# Substitutions in a nanobody designed against a PaaI family thioesterase

The starting design was a 114-residue nanobody (VHH) modelled in complex with a PaaI family thioesterase from Pseudomonadota. All structures and binding effects described here came from computation rather than measurement. Residues are numbered sequentially along each chain, without an antibody numbering scheme.

Target sequence: MTIDEIIALLNQQRPACVETLNGKVVEYLPEKNQLSMQFEPGLNCCHSVNIVQGGYVTAMLDAAMAHVTIAAEKFRTNPSSIDINVSFLRPSRAGKHTAVGSIVKLGKTVGYLRAELFNDNGDLTATATSSVYLTRHTPNHS

Starting nanobody: QVQLVESGGGLVQVGGSLRLSCVVSGSIGWILVMGWYRQAPGKRREMVADIIGLGYTDYAGSVKGRFTISRDNAKKTSYLQMNNVKPEDTGVYYCRLLSNGSYWGQGTQVTVSS

Predicted complex (target, then binder):
Amino acid sequence: MTIDEIIALLNQQRPACVETLNGKVVEYLPEKNQLSMQFEPGLNCCHSVNIVQGGYVTAMLDAAMAHVTIAAEKFRTNPSSIDINVSFLRPSRAGKHTAVGSIVKLGKTVGYLRAELFNDNGDLTATATSSVYLTRHTPNHS
Amino acid sequence: QVQLVESGGGLVQVGGSLRLSCVVSGSIGWILVMGWYRQAPGKRREMVADIIGLGYTDYAGSVKGRFTISRDNAKKTSYLQMNNVKPEDTGVYYCRLLSNGSYWGQGTQVTVSS
């Protein structure tokens, strides 16, 4: 499975929440355990004028962390969030954003992930860490 | 409750064809992989075919070129087309998927007779 095939498969079968945020995978760097997604939250995701609600900011960060894990495990592991810790550093306004998800560590049953969210100007607007439970699909298990 | 129900198993002659179906019912999240496994008497359950998305497929070497996996997302259904079957294809065929969890069907018997 090539990098281009992984990106194409991730974009072919997007979860509904990623579609709501107009999200797509744009880059996968396996040597860095890192994946980038672009999003474009609209005014329907905002709570005042054009400030994106913190829950939708969290959703963009969470999506990037889930997608880097699925990419690295070649679709054979589903990460389920145990926790997500978010720091909101700057208002995220409706418009283009880039979420960068990174693998800190993948253990047997728990993974540790990080994410960063950037606005269209390249400013860091939020960061996240997360622990995830790993459900694996492996051949010859019974 | 998520359930996987296989159908289409039965008796088939050597060189013949058979099509297995697996229907997913219940509330299910993002389906990452759908697959077919088989188990012959006295042997381990082995992977036969996996499908990711609508077109990325992987096959066991013993069935490559003879079997084809496909999936219909609208019907939440996976298919295994078995062509040019051999006696060693005899066994119980299990549907499997990975989504929010890992799920198995109950199995369907395929018996290849000469």

In CDR1, W30 lay against target L10, Q13, P15, H67 and I70 and hydrogen-bonded to the Q13 backbone. Binder L32 met target I70 and N78, and binder V33 met target F75 and H137. In CDR2, D50 formed a salt bridge with target R76, and the L54 backbone bonded to target Q12. Binder I52 and Y56 together covered target M1, E5, L9 and F75. In CDR3, R96 rested against target H137, L98 sat among target R76, T77, T135 and H137, and the S99 backbone bonded to target N78.

Each candidate was made from, and compared with, the current lead, meaning the best design so far.

## 1. Position 32

With L to F at position 32 in place, predicted binding fell sharply. The CDR1 leucine had fitted against target I70 and N78, but the phenylalanine variant could not be placed reliably. A rigid ring may have suited this site less well than a branched aliphatic chain. The starting design remained the current lead.

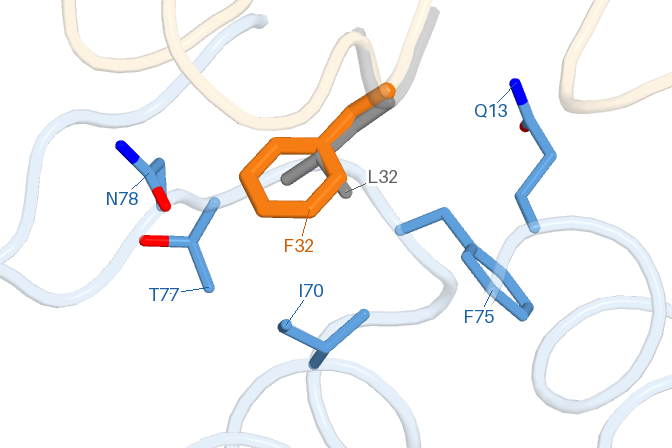
L to F at position 32 near target I70 and N78, with the old side chain gray, the new one orange and target residues blue. In every panel, a dashed line is a polar contact in that particular model; a bond that most other predictions lack is treated as absent in the text.

## 2. Positions 50 and 102

According to the model, D to E at position 50 with S to R at position 102 likely diminished binding greatly. Binder D50 had paired with target R76, whereas the longer glutamate only brushed P139. Binder R102 lost the serine's faint contact with target T135 and R136, and W30 lost its bond to target Q13. The broken salt bridge was a plausible cause, although neither substitution was isolated.

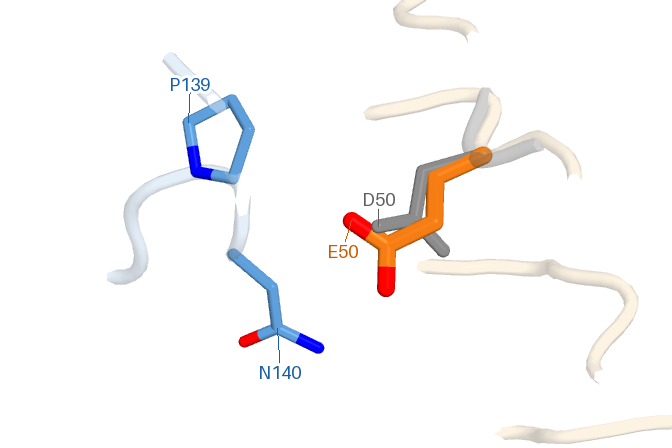
D to E at position 50 near target P139 and N140, with the old binder overlaid on the new pose.

## 3. Position 98

The computed outcome of L to Y at position 98 was a large loss of target engagement. The CDR3 leucine had nestled among target R76, T77, T135 and H137, and with tyrosine no dependable complex emerged. Burying a hydroxyl without a partner is costly, which offered one possible explanation.

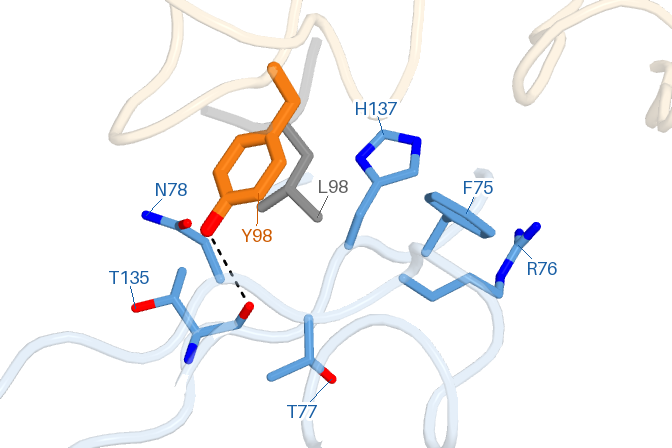
L to Y at position 98 among target R76, T77, T135 and H137.

## 4. Position 55

The predicted change in binding for G to T at position 55 was an increase. The CDR2 glycine had made no lasting contact, while threonine hydrogen-bonded to target Q12, its short polar side chain apparently suiting the glutamine amide. In the framework, Y37 gained bonds to the backbone of target T138 and P139, and M47 settled against P139. This candidate became the current lead.

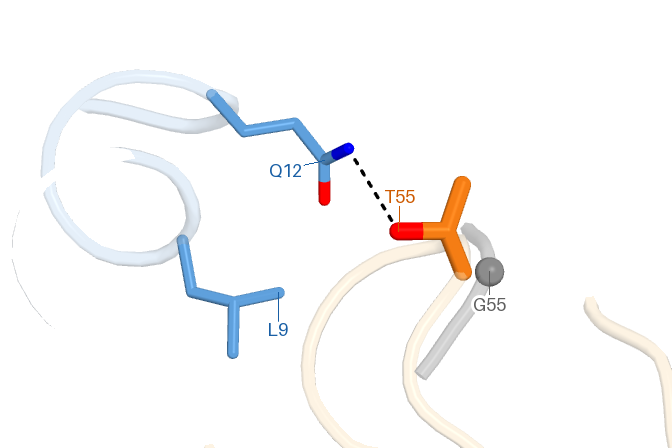
G to T at position 55 beside target L9 and Q12.

## 5. Position 33

The variant with V to S at position 33 behaved as a severely compromised binder in the model. Valine had contacted target F75 and H137, but the smaller, polar serine merely grazed F75. Binder R96 gained a hydrogen bond to H137, while the new Y37 and M47 contacts disappeared. In this background, reduced nonpolar packing may have loosened the neighboring interface.

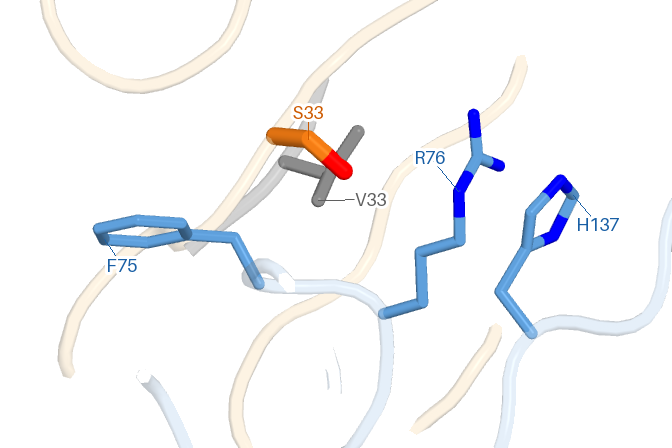
V to S at position 33 near target F75, R76 and H137.

## 6. Positions 54 and 55

With L to R at position 54 and T to V at position 55, predicted binding dropped steeply. Both original residues had hydrogen-bonded to target Q12, and neither replacement kept a stable contact. Valine resembles threonine in shape but lacks its hydroxyl. Framework R71 also lost a bond to target Q13. Detachment from this part of the target probably mattered, though the substitutions could not be judged separately.

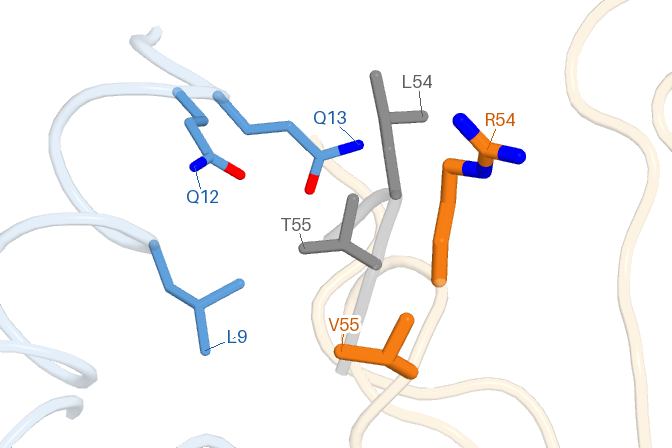
L to R at position 54 and T to V at position 55 near target Q12 and Q13.

## 7. Positions 32 and 100

The model indicated that L to V at position 32 with N to A at position 100 likely weakened binding severely. No trustworthy arrangement was obtained. Binder L32 had sat firmly against target I70 and N78, while N100 only skimmed N78, S80 and T135. The shortened side chain at position 32 was therefore the likelier, but unproven, cause.

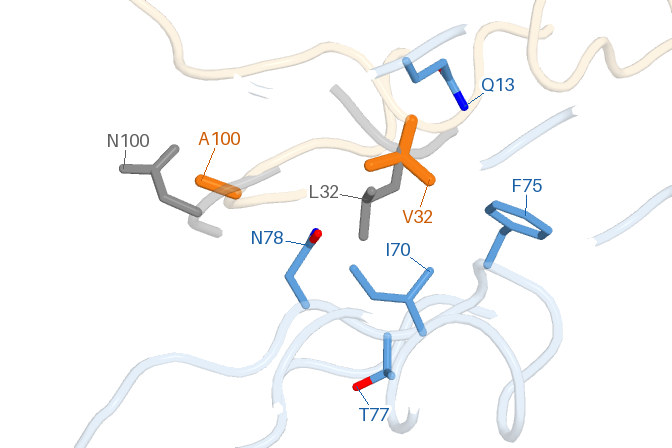
L to V at position 32, made with N to A at position 100, near target I70 and N78.

## 8. Position 56

The predicted outcome of Y to D at position 56 was a major loss. The CDR2 tyrosine had covered target M1, E5 and L9, and the aspartate variant had no well-defined position on the target. A short acid would presumably cover methionine and leucine poorly and might repel E5.

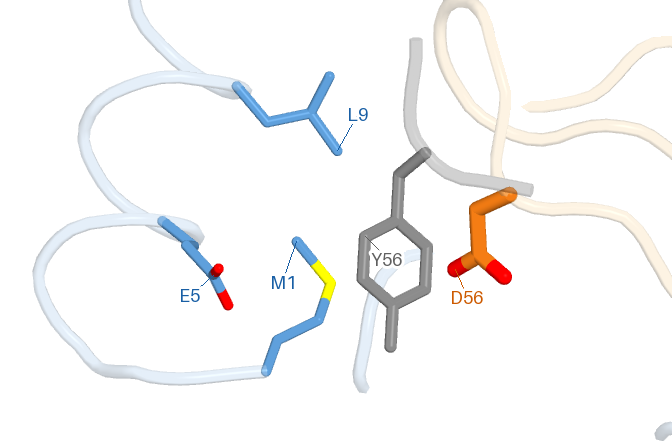
Y to D at position 56 beside target M1, E5 and L9.

## 9. Position 98

For L to F at position 98, the computed change in binding was an increase. Phenylalanine kept the leucine's contacts with target R76, T77, N78, T135 and H137 and also reached R136. The binder's I31 backbone gained a bond to target Q13, although some contacts with target H137, T138 and P139 lapsed elsewhere. The site evidently admitted a ring, suggesting that the hydroxyl had hindered tyrosine, albeit in an earlier background. This candidate became the current lead.

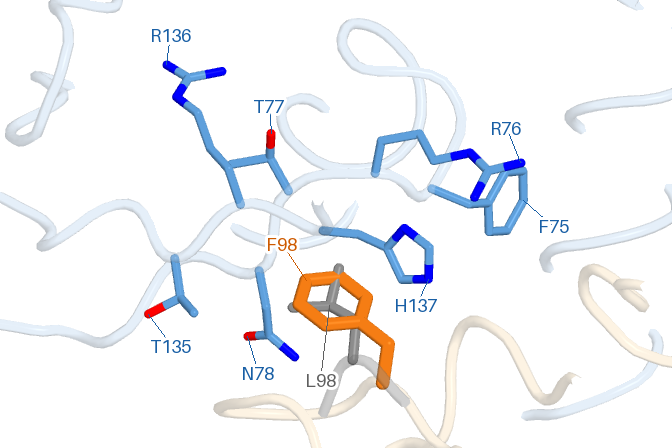
L to F at position 98 among target R76, T77, N78, T135, R136 and H137.

## 10. Position 102

The variant with S to D at position 102 was modelled as roughly equivalent to the current lead. Serine had no persistent contact, and aspartate only just reached target H137. This CDR3 position seemed too peripheral for the acid to contribute, and the substitution was not retained.

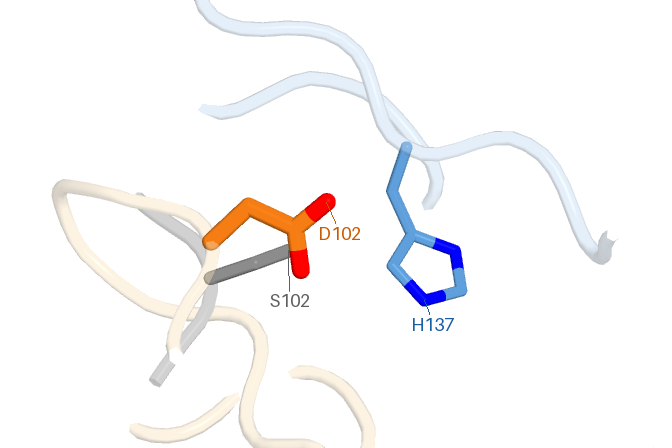
S to D at position 102 near target H137.

## 11. Position 55

With T to Y at position 55 in place, predicted binding fell. Tyrosine still leaned against target Q12 but lost the threonine's hydrogen bond, and binder I52 gained contact with target L9. The tyrosine hydroxyl probably projected too far to serve the same partner.

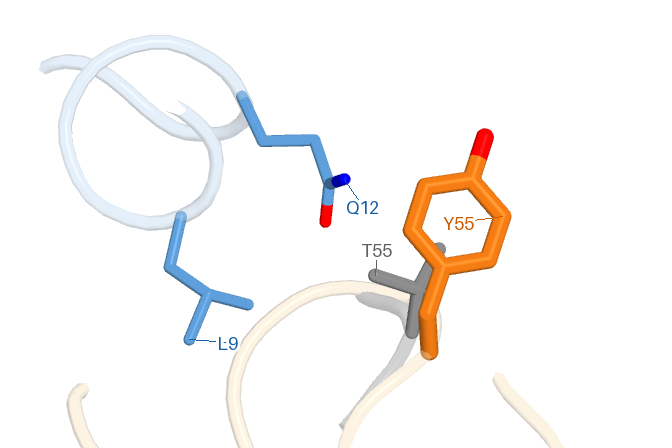
T to Y at position 55 beside target L9 and Q12.

## 12. Positions 54 and 56

By the model's account, L to R at position 54 with Y to L at position 56 likely reduced binding greatly. Binder R54 kept the backbone bond to target Q12 but not the leucine's packing, while L56 met target M1 and L9 as tyrosine had. These modest differences did not fully explain so large a decline.

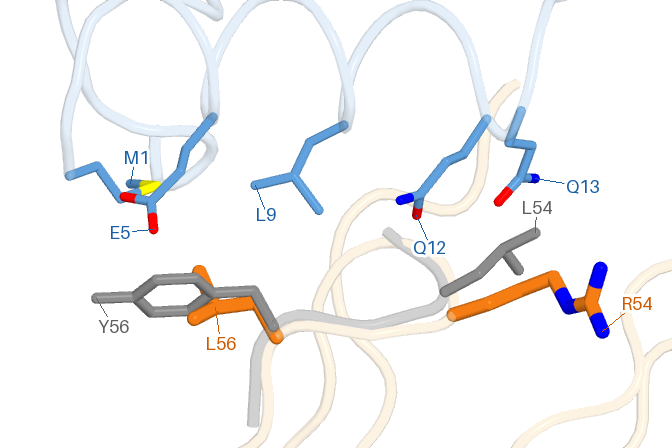
L to R at position 54 and Y to L at position 56 near target M1, L9 and Q12.

## 13. Positions 28 and 100

The computed outcome of I to T at position 28 with N to S at position 100 was essentially no change. Neither residue at CDR1 position 28 engaged the target steadily, and S100, like N100, lightly brushed target N78 and T135. Both positions appeared marginal, and the current lead was kept.

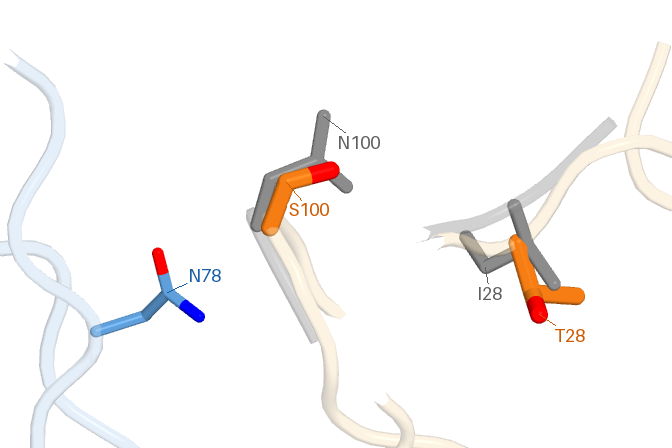
N to S at position 100, made with I to T at position 28, near target N78.

## 14. Positions 33 and 96

Predicted binding showed no appreciable change for V to S at position 33 with R to Y at position 96. Serine gave up contact with target H137 and grazed R76. Tyrosine stayed against H137 but lacked the arginine's bond to the target's T138 backbone, and binder Y56 regained target E5. Since S33 had been costly in candidate 5, either Y96 or the intervening F98 may have compensated. The pair was not carried forward.

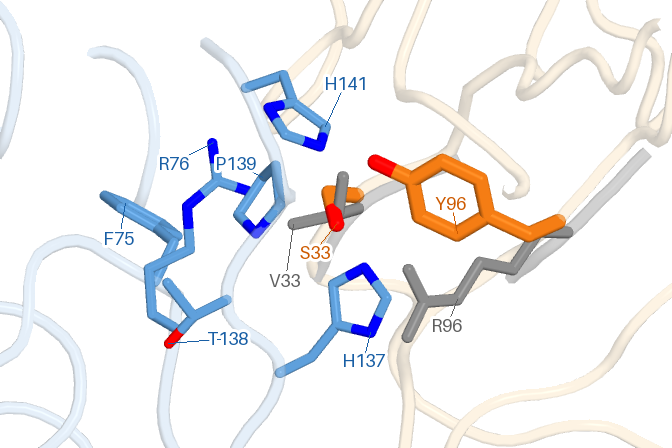
V to S at position 33 and R to Y at position 96 near target R76, H137 and T138.

## 15. Positions 33 and 54

The variant with V to F at position 33 and L to G at position 54 was predicted to be a much poorer binder. Binder F33 added target R76 to the H137 contact, but F98 lost target N78. Glycine forfeited both the packing and the backbone bond at target Q12. Crowding by the ring, a more flexible CDR2, or both could have been responsible.

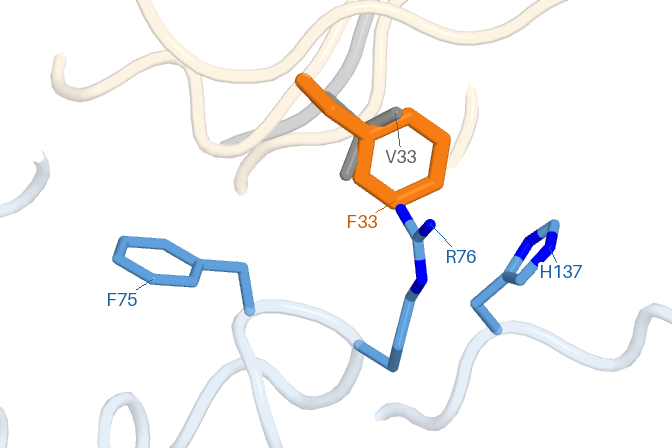
V to F at position 33 near target F75, R76 and H137.

## 16. Positions 28 and 58

With I to T at position 28 and D to E at position 58, predicted binding rose. Position 28 still made no steady contact. In CDR2, D58 had not engaged the target, whereas E58 formed a salt bridge with target R76. The extra methylene probably brought the charge within reach, although this substitution was never tested alone. Both were carried into the new current lead.

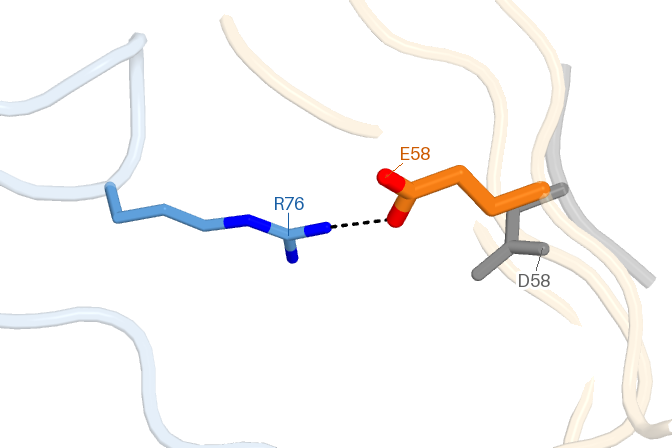
D to E at position 58 beside target R76.

## 17. Position 32

The model suggested that L to N at position 32 impaired binding heavily. Asparagine bonded to the target's T77 backbone but surrendered the leucine's packing with I70, F75 and N78. Binder R96 also lost its bond to target H137. A polar contact apparently could not replace the hydrophobic fit.

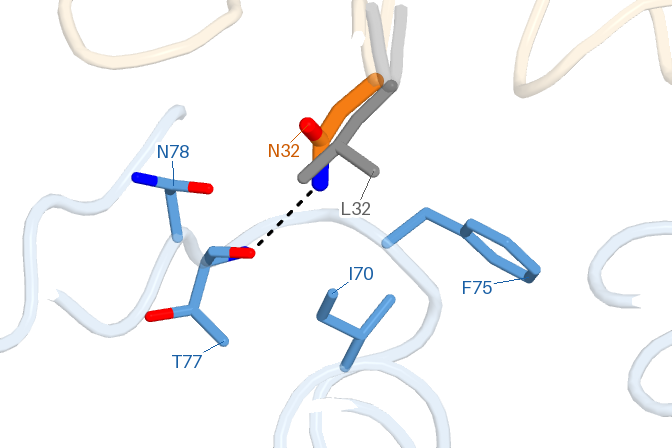
N in place of L at position 32 among target I70, F75, T77 and N78.

## 18. Position 32

The predicted outcome of L to F at position 32, now in the newer background, was a large loss. Phenylalanine retained target I70, F75 and N78 as neighbors. However, binder W30 and R96 lost their bonds to target Q13 and H137, and binder T55 lost its packing with target Q12. The ring may have fitted only by displacing surrounding parts of the interface.

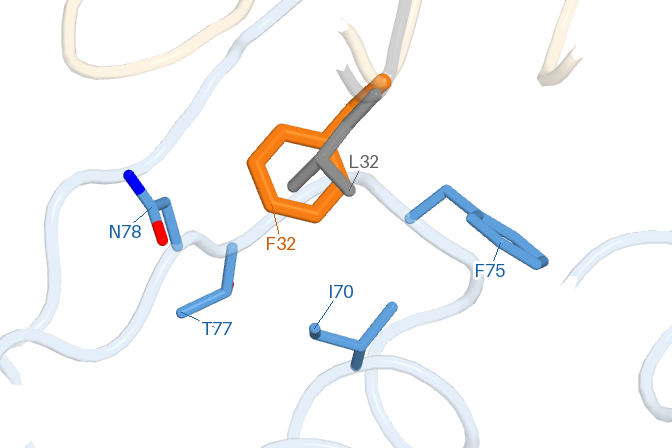
L to F at position 32 among target I70, F75, T77 and N78.

## The final design and what the predictions favored

Candidate 16 was the best overall, with a confidently modelled interface and far better predicted binding than the start. It carried I to T at position 28, G to T at position 55, D to E at position 58 and L to F at position 98.

Final nanobody: QVQLVESGGGLVQVGGSLRLSCVVSGSTGWILVMGWYRQAPGKRREMVADIIGLTYTEYAGSVKGRFTISRDNAKKTSYLQMNNVKPEDTGVYYCRLFSNGSYWGQGTQVTVSS

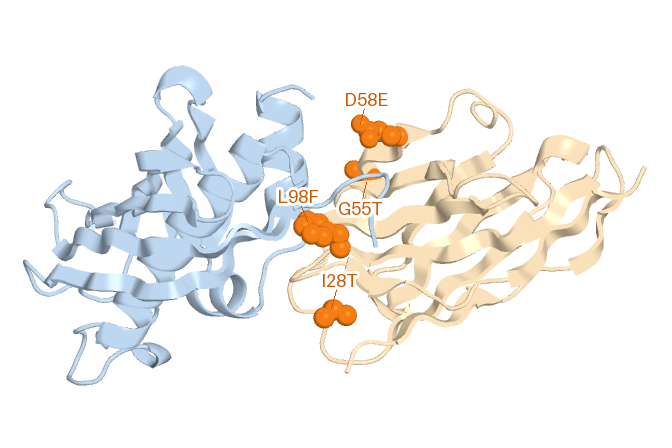
The final complex, with the target pale blue, the binder pale orange and side chains differing from the start shown as orange spheres.

The predictions favored closely fitted hydrophobic side chains. Leucine at binder position 32 suited target I70, F75 and N78, and designs with a smaller, aromatic or polar residue there all fared much worse. Phenylalanine at position 98 suited the surface spanning target R76, T77 and T135 to H137, and tyrosine at position 56 covered target M1, E5 and L9. Binder W30 made broad contact around target L10, P15, H67 and I70, but was never varied.

Favored polar contacts depended on reach. Target Q12 was best served by threonine at binder position 55 alongside leucine at 54, and target R76 by aspartate at 50 together with glutamate at 58. Positions 28, 100 and 102 contributed little direct contact, and the tolerance of position 33 depended on context. The predictions argued against tyrosine at 55 or 98 and aspartate at 56 and, less conclusively because substitutions were paired, against lengthening D50 or replacing L54.